# A nanobody for the Pcc1-like subunit of an archaeal KEOPS complex

The target is the Pcc1-like subunit of the KEOPS complex from Thermosphaera aggregans, and the binder is a nanobody, a single antibody domain that grips mainly with three loops, CDR1 to CDR3. Structures and changes in binding alike are computed here, not measured. Residues are numbered straight along each chain, not by an antibody scheme.

Target sequence: MRRFKATVKVSSSNPVFITSVYRMLHPDNATPPRGVTVEEVVDEEATSYELVFTAPGGLKELRTLKGSVDEVLKLLEVAEKLAMFK

Starting nanobody: QVQLQESGGGLVQAGGSLRLSCAASERISRSYGVGWFRQAPGREREFLAQINLRFDDTYYAESVKDRTTISRDNAKNTVYLEMNNLNADDTGIYFCAASKNLRATRAEDYDYWGQGTQVTVSS

Predicted starting complex, target first:
Amino acid sequence: MRRFKATVKVSSSNPVFITSVYRMLHPDNATPPRGVTVEEVVDEEATSYELVFTAPGGLKELRTLKGSVDEVLKLLEVAEKLAMFK
Amino acid sequence: QVQLQESGGGLVQAGGSLRLSCAASERISRSYGVGWFRQAPGREREFLAQINLRFDDTYYAESVKDRTTISRDNAKNTVYLEMNNLNADDTGIYFCAASKNLRATRAEDYDYWGQGTQVTVSS
């Protein structure tokens, strides 16, 4: 039985950067993407922000998982560019 | 170890509102979210809402989103649940719980649980 898991973890010694990334990526409702479960963790010191995507086996679910990860990476690219101008 | 205690349950008339409190015995880490669940007789616990203790961001079950508010008092280690326009289907035991997963919608995602408070909606 196949399962797919993808983890995106952002680490920084700057908690303002971690906080900014959280605000960009945190969803505002309880409904996850269809077929994908999302776990979201920020440690107490705000030195890391972790997103864990899990999907059951299947091409449709894998494509949804890939889309979710791609969106996260696109937003992280924006966050990195903004940090370069500070 | 953190102890959670719900209060504010009781008898409420249909069409009315509930306001529940979840008090913590000591400060809960900012890495946690606090959620509310309810359990009707013969049913599994149902997720209602979660609040992030770092930023007060909220996350609601779609079925109750339009009549439910979760909030907290930063000074008092207390999380609140308000729900309006109650009906008989809202009768049950209401629980607060805490999880490090800031998107936890399943009971098994929660590490610490209160004992629950009964809410009964009369028609």

In the starting model, each loop has its own patch of target. CDR1 sits by the acidic pair Asp43 and Glu44, where the binder's Arg27 forms a salt bridge with Glu44 and its Ser29 a hydrogen bond. CDR2 lies over a target helix, with Phe55 packed on Thr19 and Tyr22, while Asn52 and Asp57 hydrogen-bond to Tyr22. Nearby, Tyr59 reaches the target loop at Asn29 and Ala30. CDR3 runs along a target strand: Leu102 pairs backbone to backbone with Glu40 and packs on Val42, and Arg103 lies across Pro27, Val38 and Glu40.

Trial 1. The changes are Phe55 to Ala and Asp57 to Tyr in CDR2, and Lys100 to Arg in CDR3. Together they are predicted to bind far more weakly, so the starting design remains the running best. Phe55 packed on the target's Thr19 and Tyr22, Asp57 hydrogen-bonded to Tyr22, and Lys100 only grazed Glu40 and Val41. The model finds no reliable placement for the variant, so its new contacts cannot be read. One likely factor is that Ala55 is too small to replace the packing of Phe, but the three changes cannot be separated.

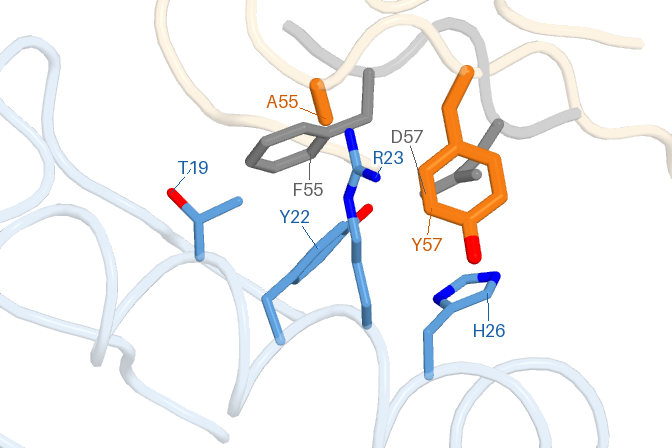
Close-up of Asp57 to Tyr and Phe55 to Ala near target residues Thr19, Tyr22, Arg23 and His26, with the old side chains gray, the new ones orange and the target's residues blue. These views use one predicted model apiece and draw its polar contacts as dashes; a bond that most other predictions lack is treated as absent in the text.

Trial 2. Ser29 in CDR1 becomes His, and Asn101 in CDR3 becomes Trp. Predicted binding is greatly reduced, and the starting design is kept. Ser29 had hydrogen-bonded to the target's Glu44. Asn101 had packed on Glu39, with its side chain hydrogen-bonded to the backbone of Glu40. Again the variant has no dependable pose. Trp is much bulkier than Asn and lacks its amide, so it may not fit the same place beside the strand, though His29 could share the blame.

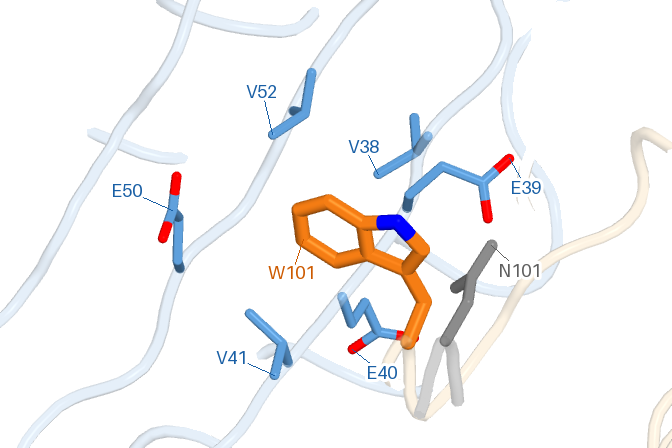
Close-up of Asn101 to Trp, with target residues Val38, Glu39, Glu40, Val41, Glu50 and Val52.

Trial 3. This trial combines Phe55 to Ile, Tyr59 to Phe and Leu102 to Val. It scores far below the running best, which does not change. Phe55 and Leu102 supplied packing, on Thr19 and Tyr22 and on Glu40 and Val42 respectively, while Tyr59 packed on Asn29 and hydrogen-bonded to the backbone of Ala30. The model cannot place this variant with any certainty. All three replacements are still greasy, but each gives something up, and the loss of the aromatic ring at 55 may matter. The trial does not show which change costs most.

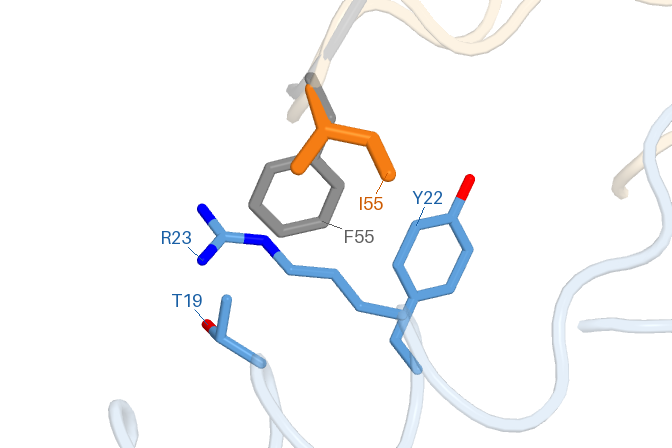
Close-up of Phe55 to Ile, the variant laid onto the earlier design's pose, with target residues Thr19, Tyr22 and Arg23.

Trial 4. Val34 in CDR1 becomes Ile and Phe55 becomes Tyr. Predicted binding is essentially unchanged, and the starting design is retained. Residue 34 has no steady contact with the target before or after. Tyr55 keeps the packing on Thr19 and Tyr22 and adds a hydrogen bond to Thr19, while the binder's Arg54 now packs on the target's Ala46. An aromatic ring remains in place, which may be why nothing is lost; the contacts do not explain why the extra ones bring no gain.

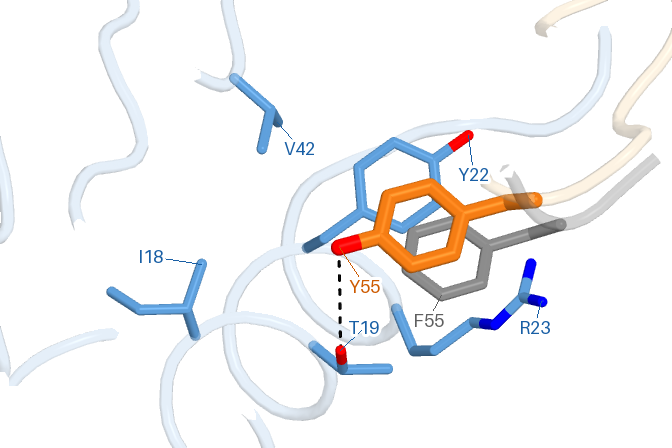
Close-up of Phe55 to Tyr, with target residues Ile18, Thr19, Tyr22, Arg23 and Val42.

Trial 5. Phe55 to Tyr is tried again, this time with Ser29 to Pro. The pair is predicted to bind more tightly and becomes the running best. Tyr55 makes the same packing and hydrogen bond as before, and Arg54 again packs on Ala46. Pro29 loses the hydrogen bond to Glu44 and only brushes that residue, but Arg103 gains one to the backbone of Leu25. Proline is stiffer than serine and may steady CDR1, though the contacts cannot confirm this.

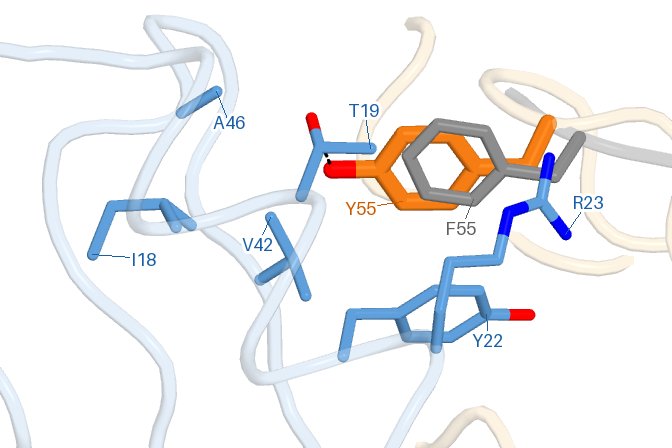
Close-up of Phe55 to Tyr, with target residues Ile18, Thr19, Tyr22, Arg23, Val42 and Ala46.

Trial 6. From this new running best, Pro29 becomes Thr and Leu102 becomes Thr. The predicted effect is strongly negative, and neither change is carried forward. Pro29 was making only slight contact with Glu44, whereas Leu102 packed on Glu40 and Val42 and paired with the backbone of Glu40. No trustworthy pose emerges for the variant. Thr is smaller and more polar than Leu, so lost greasy packing at 102 is a plausible cause, but Thr29 came along with it.

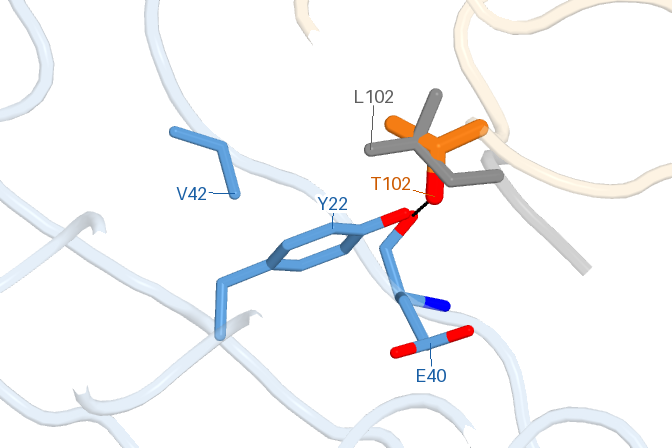
Close-up of Leu102 to Thr, with target residues Tyr22, Glu40 and Val42.

Trial 7. Two CDR3 changes, Lys100 to Arg and Ala104 to Gly, are made together. Predicted binding is improved, and both are carried forward. Arg100 keeps the positive charge and, like Lys100, only grazes Glu40 and Val41. Residue 104 has no steady contact in either form. The one new contact is elsewhere, a hydrogen bond from the binder's Ser31 to Glu44. That is too little to explain the gain or to credit either change.

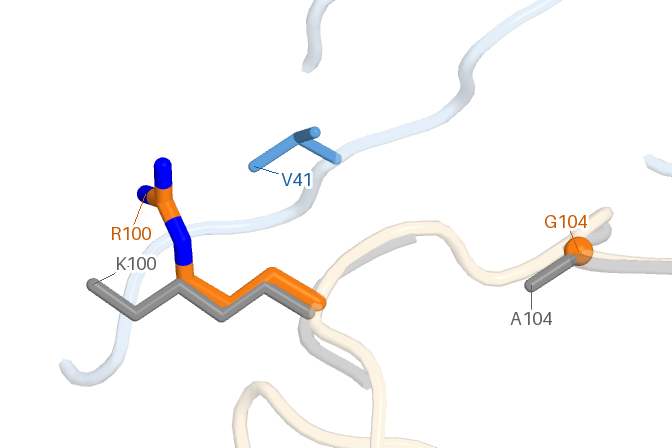
Close-up of Lys100 to Arg and Ala104 to Gly, with target residue Val41.

Trial 8. Gly33 becomes Ala, Val34 becomes Ile and Ser99 becomes Thr. The trio scores above the running best and replaces it. None of these residues steadily touches the target, before or after. Even so, Asp57 now packs on His26 and Leu102 on Tyr22. Each new side chain is one carbon larger, so better filling inside the nanobody may help hold the loops in position. That is an inference, and the three effects cannot be told apart.

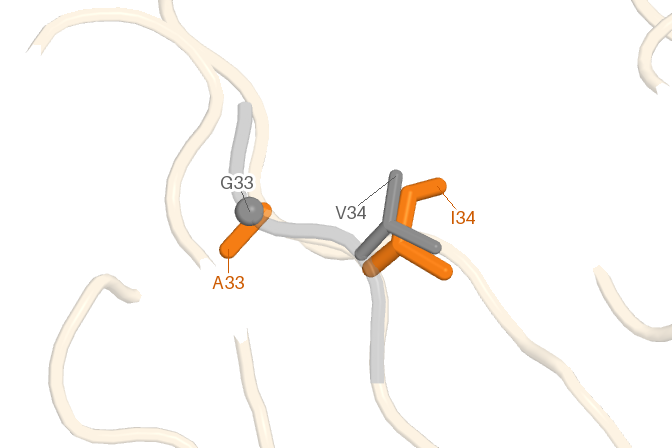
Close-up of Gly33 to Ala and Val34 to Ile, with no target residue near enough to be drawn.

Trial 9. Asn52 in CDR2 becomes Ala, and Asp111 in CDR3 becomes Ala. This pair is predicted to bind more weakly, so the running best stands. Asn52 had hydrogen-bonded to the target's Tyr22; Ala52, with no polar group to offer, barely reaches it. Tyr55 also loses its hydrogen bond to Thr19 and its packing on Tyr22, and Arg54 leaves Ala46. Arg30 gains a salt bridge with Glu44, apparently not enough to compensate. Asp111 had no steady contact to lose.

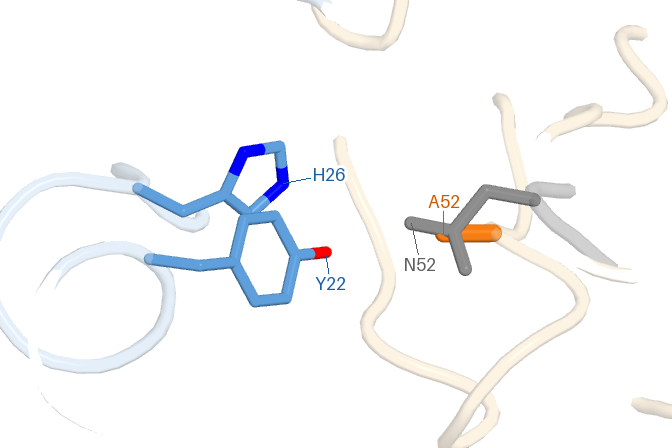
Close-up of Asn52 to Ala, with target residues Tyr22 and His26.

Trial 10. Asp56 in CDR2 becomes Gly, and Ala107 in CDR3 becomes Pro. Predicted binding stays about level, and the running best is kept. Neither position has a steady contact with the target in either version, and no other contact shifts. This fits two positions away from the working surface, although small opposing effects could also cancel.

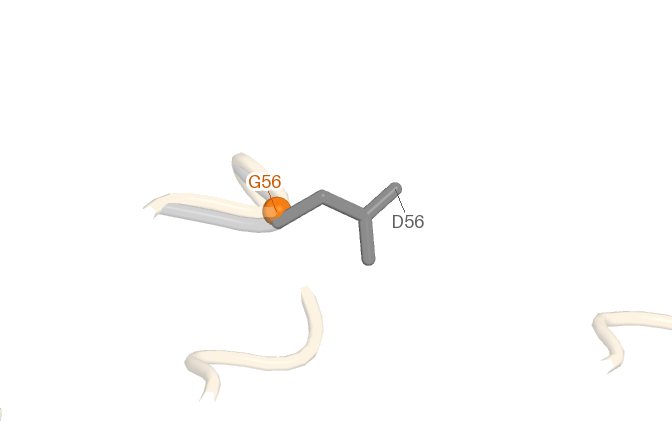
Close-up of Asp56 to Gly, with no target residue near enough to be drawn.

Trial 11. Asp57 becomes Gln and Leu102 becomes Asp. The combination is predicted to diminish binding severely, and it is dropped. In the running best, Asp57 forms a salt bridge with the target's Arg23, hydrogen-bonds to Tyr22 and packs on Tyr22 and His26. Leu102 packs on Tyr22, Glu40 and Val42. The variant has no pose worth reading. The swap takes a negative charge away from Arg23 and puts one beside Glu40, a poor match on both counts, though the two effects cannot be weighed separately.

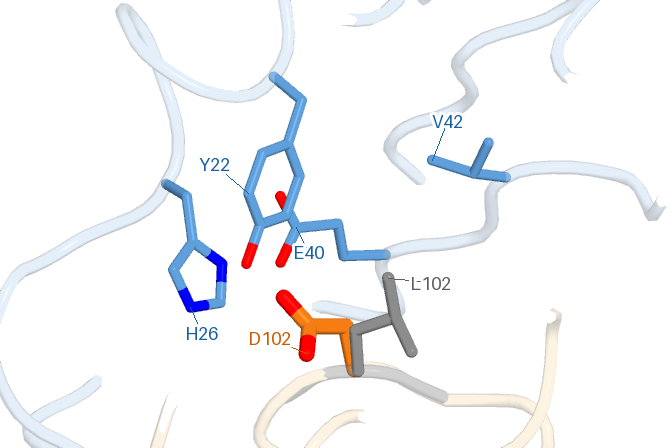
Close-up of Leu102 to Asp, the variant laid onto the earlier design's pose, with target residues Tyr22, His26, Glu40 and Val42.

Trial 12. Asn52 to Ala returns, now alongside Ala107 to Pro. The predicted effect is negative, and the running best holds. Ala52 again falls short of Tyr22, and Tyr55 again loses its hydrogen bond to Thr19, while Arg30 gains a salt bridge with Glu44. Pro107 touches nothing steadily, and it also sat in the neutral pair of trial 10. Losing the polar side chain at 52 is therefore the likelier cause.

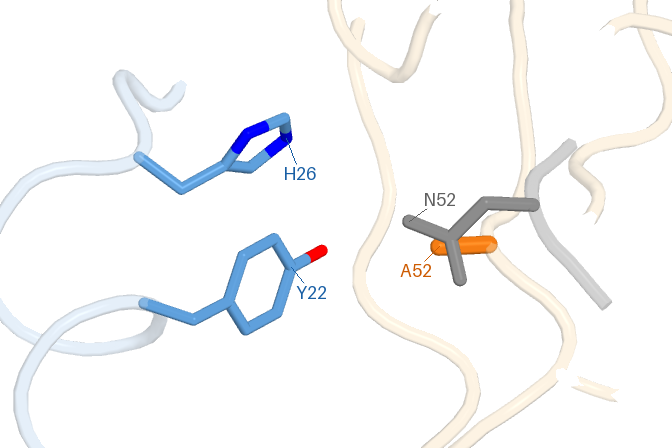
Close-up of Asn52 to Ala, with target residues Tyr22 and His26.

Trial 13. Ser31 in CDR1 becomes Asn, and Leu102 becomes Ser. The result is predicted to be weaker binding, and the running best is unchanged. Ser102 keeps the backbone pairing with Glu40 and adds side-chain hydrogen bonds there, but loses Leu's packing on Tyr22 and Val42. Asn31 packs on Asp43 and Glu44 but gives up its backbone hydrogen bond to Glu44, as does Arg30. Small, polar Ser probably cannot replace Leu's greasy bulk, though Asn31 may contribute.

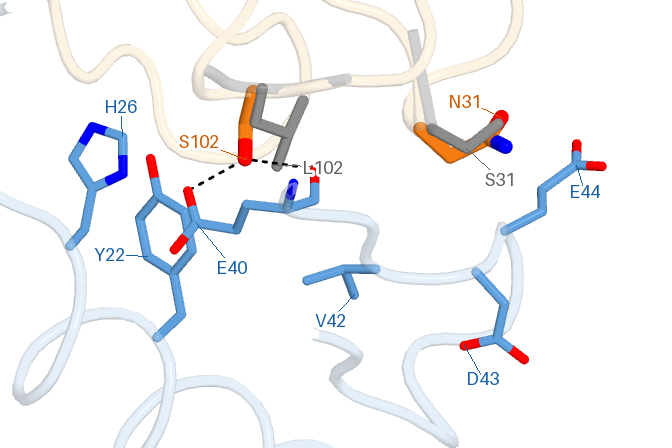
Close-up of Leu102 to Ser and Ser31 to Asn, with target residues Tyr22, His26, Glu40, Val42, Asp43 and Glu44.

Trial 14. Three residues go back to their starting identities: Pro29 to Ser, Tyr55 to Phe and Arg100 to Lys. Predicted binding is about equal, and the running best is retained. Phe55 loses the hydrogen bond to Thr19 but still packs on Thr19, Tyr22 and Arg23. Ser29 regains its hydrogen bond to Glu44, while Ser31 loses one there. Lys100 grazes the same residues as Arg100. Keeping both the ring at 55 and the charge at 100 may explain the small effect.

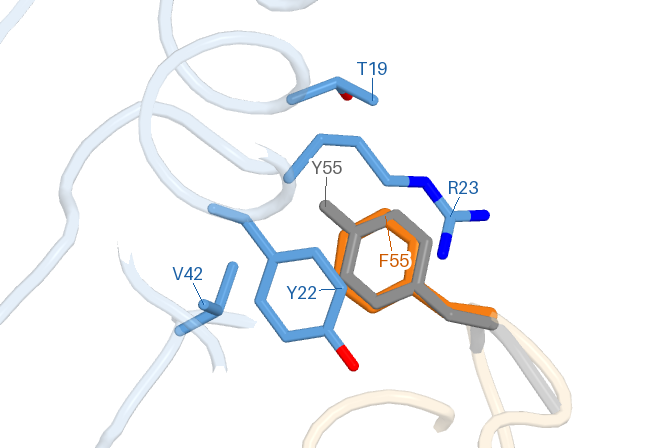
Close-up of Tyr55 to Phe, with target residues Thr19, Tyr22, Arg23 and Val42.

Trial 15. Pro29 becomes Ser and Ser31 becomes Gly. The pair scores below the running best, which survives. Ser31 had packed on Asp43 and made a backbone hydrogen bond to Glu44; Gly31, with no side chain, merely skims Val42 and Glu44. Arg30 loses its backbone hydrogen bond to Glu44 too. Since Ser29 was also part of the neutral trial 14, Gly31 is the stronger suspect, but not a proven one.

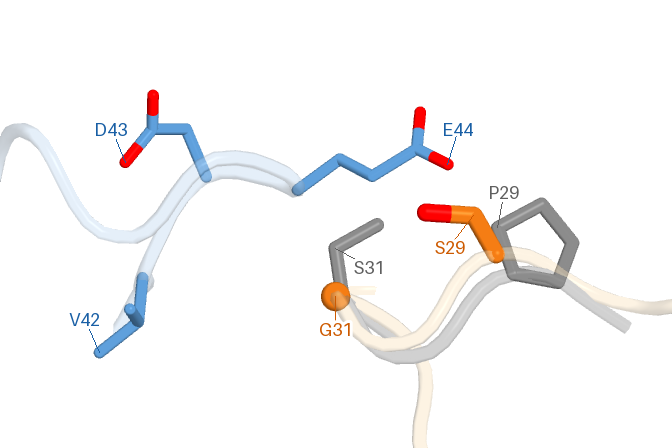
Close-up of Ser31 to Gly and Pro29 to Ser, with target residues Val42, Asp43 and Glu44.

Trial 16. Arg103 becomes Gly and Arg106 becomes Lys, both in CDR3. Predicted binding falls sharply, and the running best stays. Arg103 had formed a salt bridge with the target's Glu40, hydrogen-bonded to the backbone of Leu25 and packed on Pro27 and Val38. Gly103 barely meets Glu40. Lys106 has a looser hold on Thr37 than Arg106 had, and Tyr59 loses its packing on Pro27 and Asn29. Losing both the charge and the reach of Arg103 is the likeliest reason, with some doubt left by Lys106.

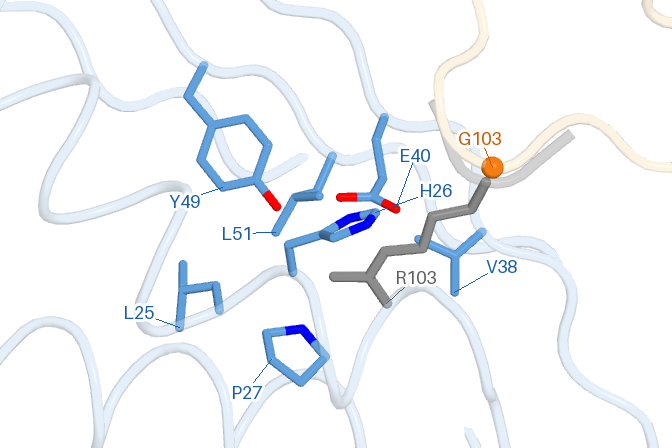
Close-up of Arg103 to Gly, with target residues Leu25, His26, Pro27, Val38, Glu40, Tyr49 and Leu51.

The best design overall is therefore the one reached in trial 8. It carries Ser29 to Pro, Gly33 to Ala, Val34 to Ile, Phe55 to Tyr, Ser99 to Thr, Lys100 to Arg and Ala104 to Gly, and is predicted to bind far more tightly than the starting nanobody.

Final nanobody: QVQLQESGGGLVQAGGSLRLSCAASERIPRSYAIGWFRQAPGREREFLAQINLRYDDTYYAESVKDRTTISRDNAKNTVYLEMNNLNADDTGIYFCAATRNLRGTRAEDYDYWGQGTQVTVSS

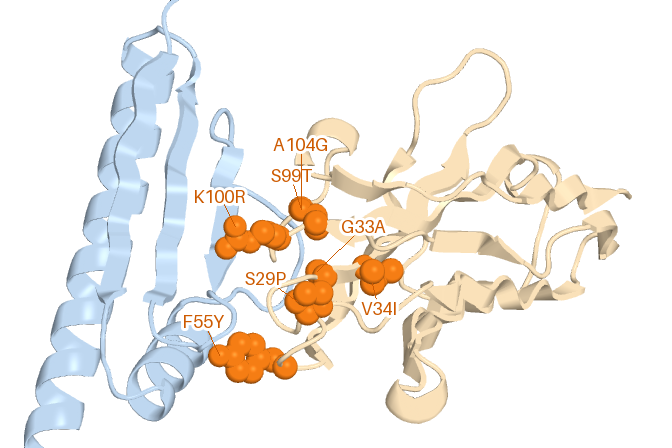
The whole final complex, with the target pale blue, the binder pale orange and the side chains that differ from the start shown as orange spheres.

What does this target want from a binder? Against the helix around Thr19 and Tyr22, the predictions favor an aromatic side chain at 55. Tyr and Phe perform alike, while Ala and Ile appear only in combinations that fail badly. Beside it, they favor a polar Asn at 52, since Ala is worse with two different partners, and an acidic Asp at 57, facing Arg23, though its replacements were never tested alone.

Along the strand, the predictions favor Leu at 102. Val, Thr, Asp and Ser all come in weaker combinations, and Ser does so even with the backbone pairing intact. They also favor a long, positive Arg at 103 to meet Glu40. Trp at 101 and Phe at 59 are best avoided for now, as each was seen only in a failing combination.

Near Asp43 and Glu44, the predictions favor keeping Ser at 31 over Asn or Gly, again with partners involved. Position 29 accepts Pro or Ser, and 100 accepts Lys or Arg. Finally, some predicted gains come with changes that barely touch the target or do not touch it at all, so residues supporting the loops deserve attention too.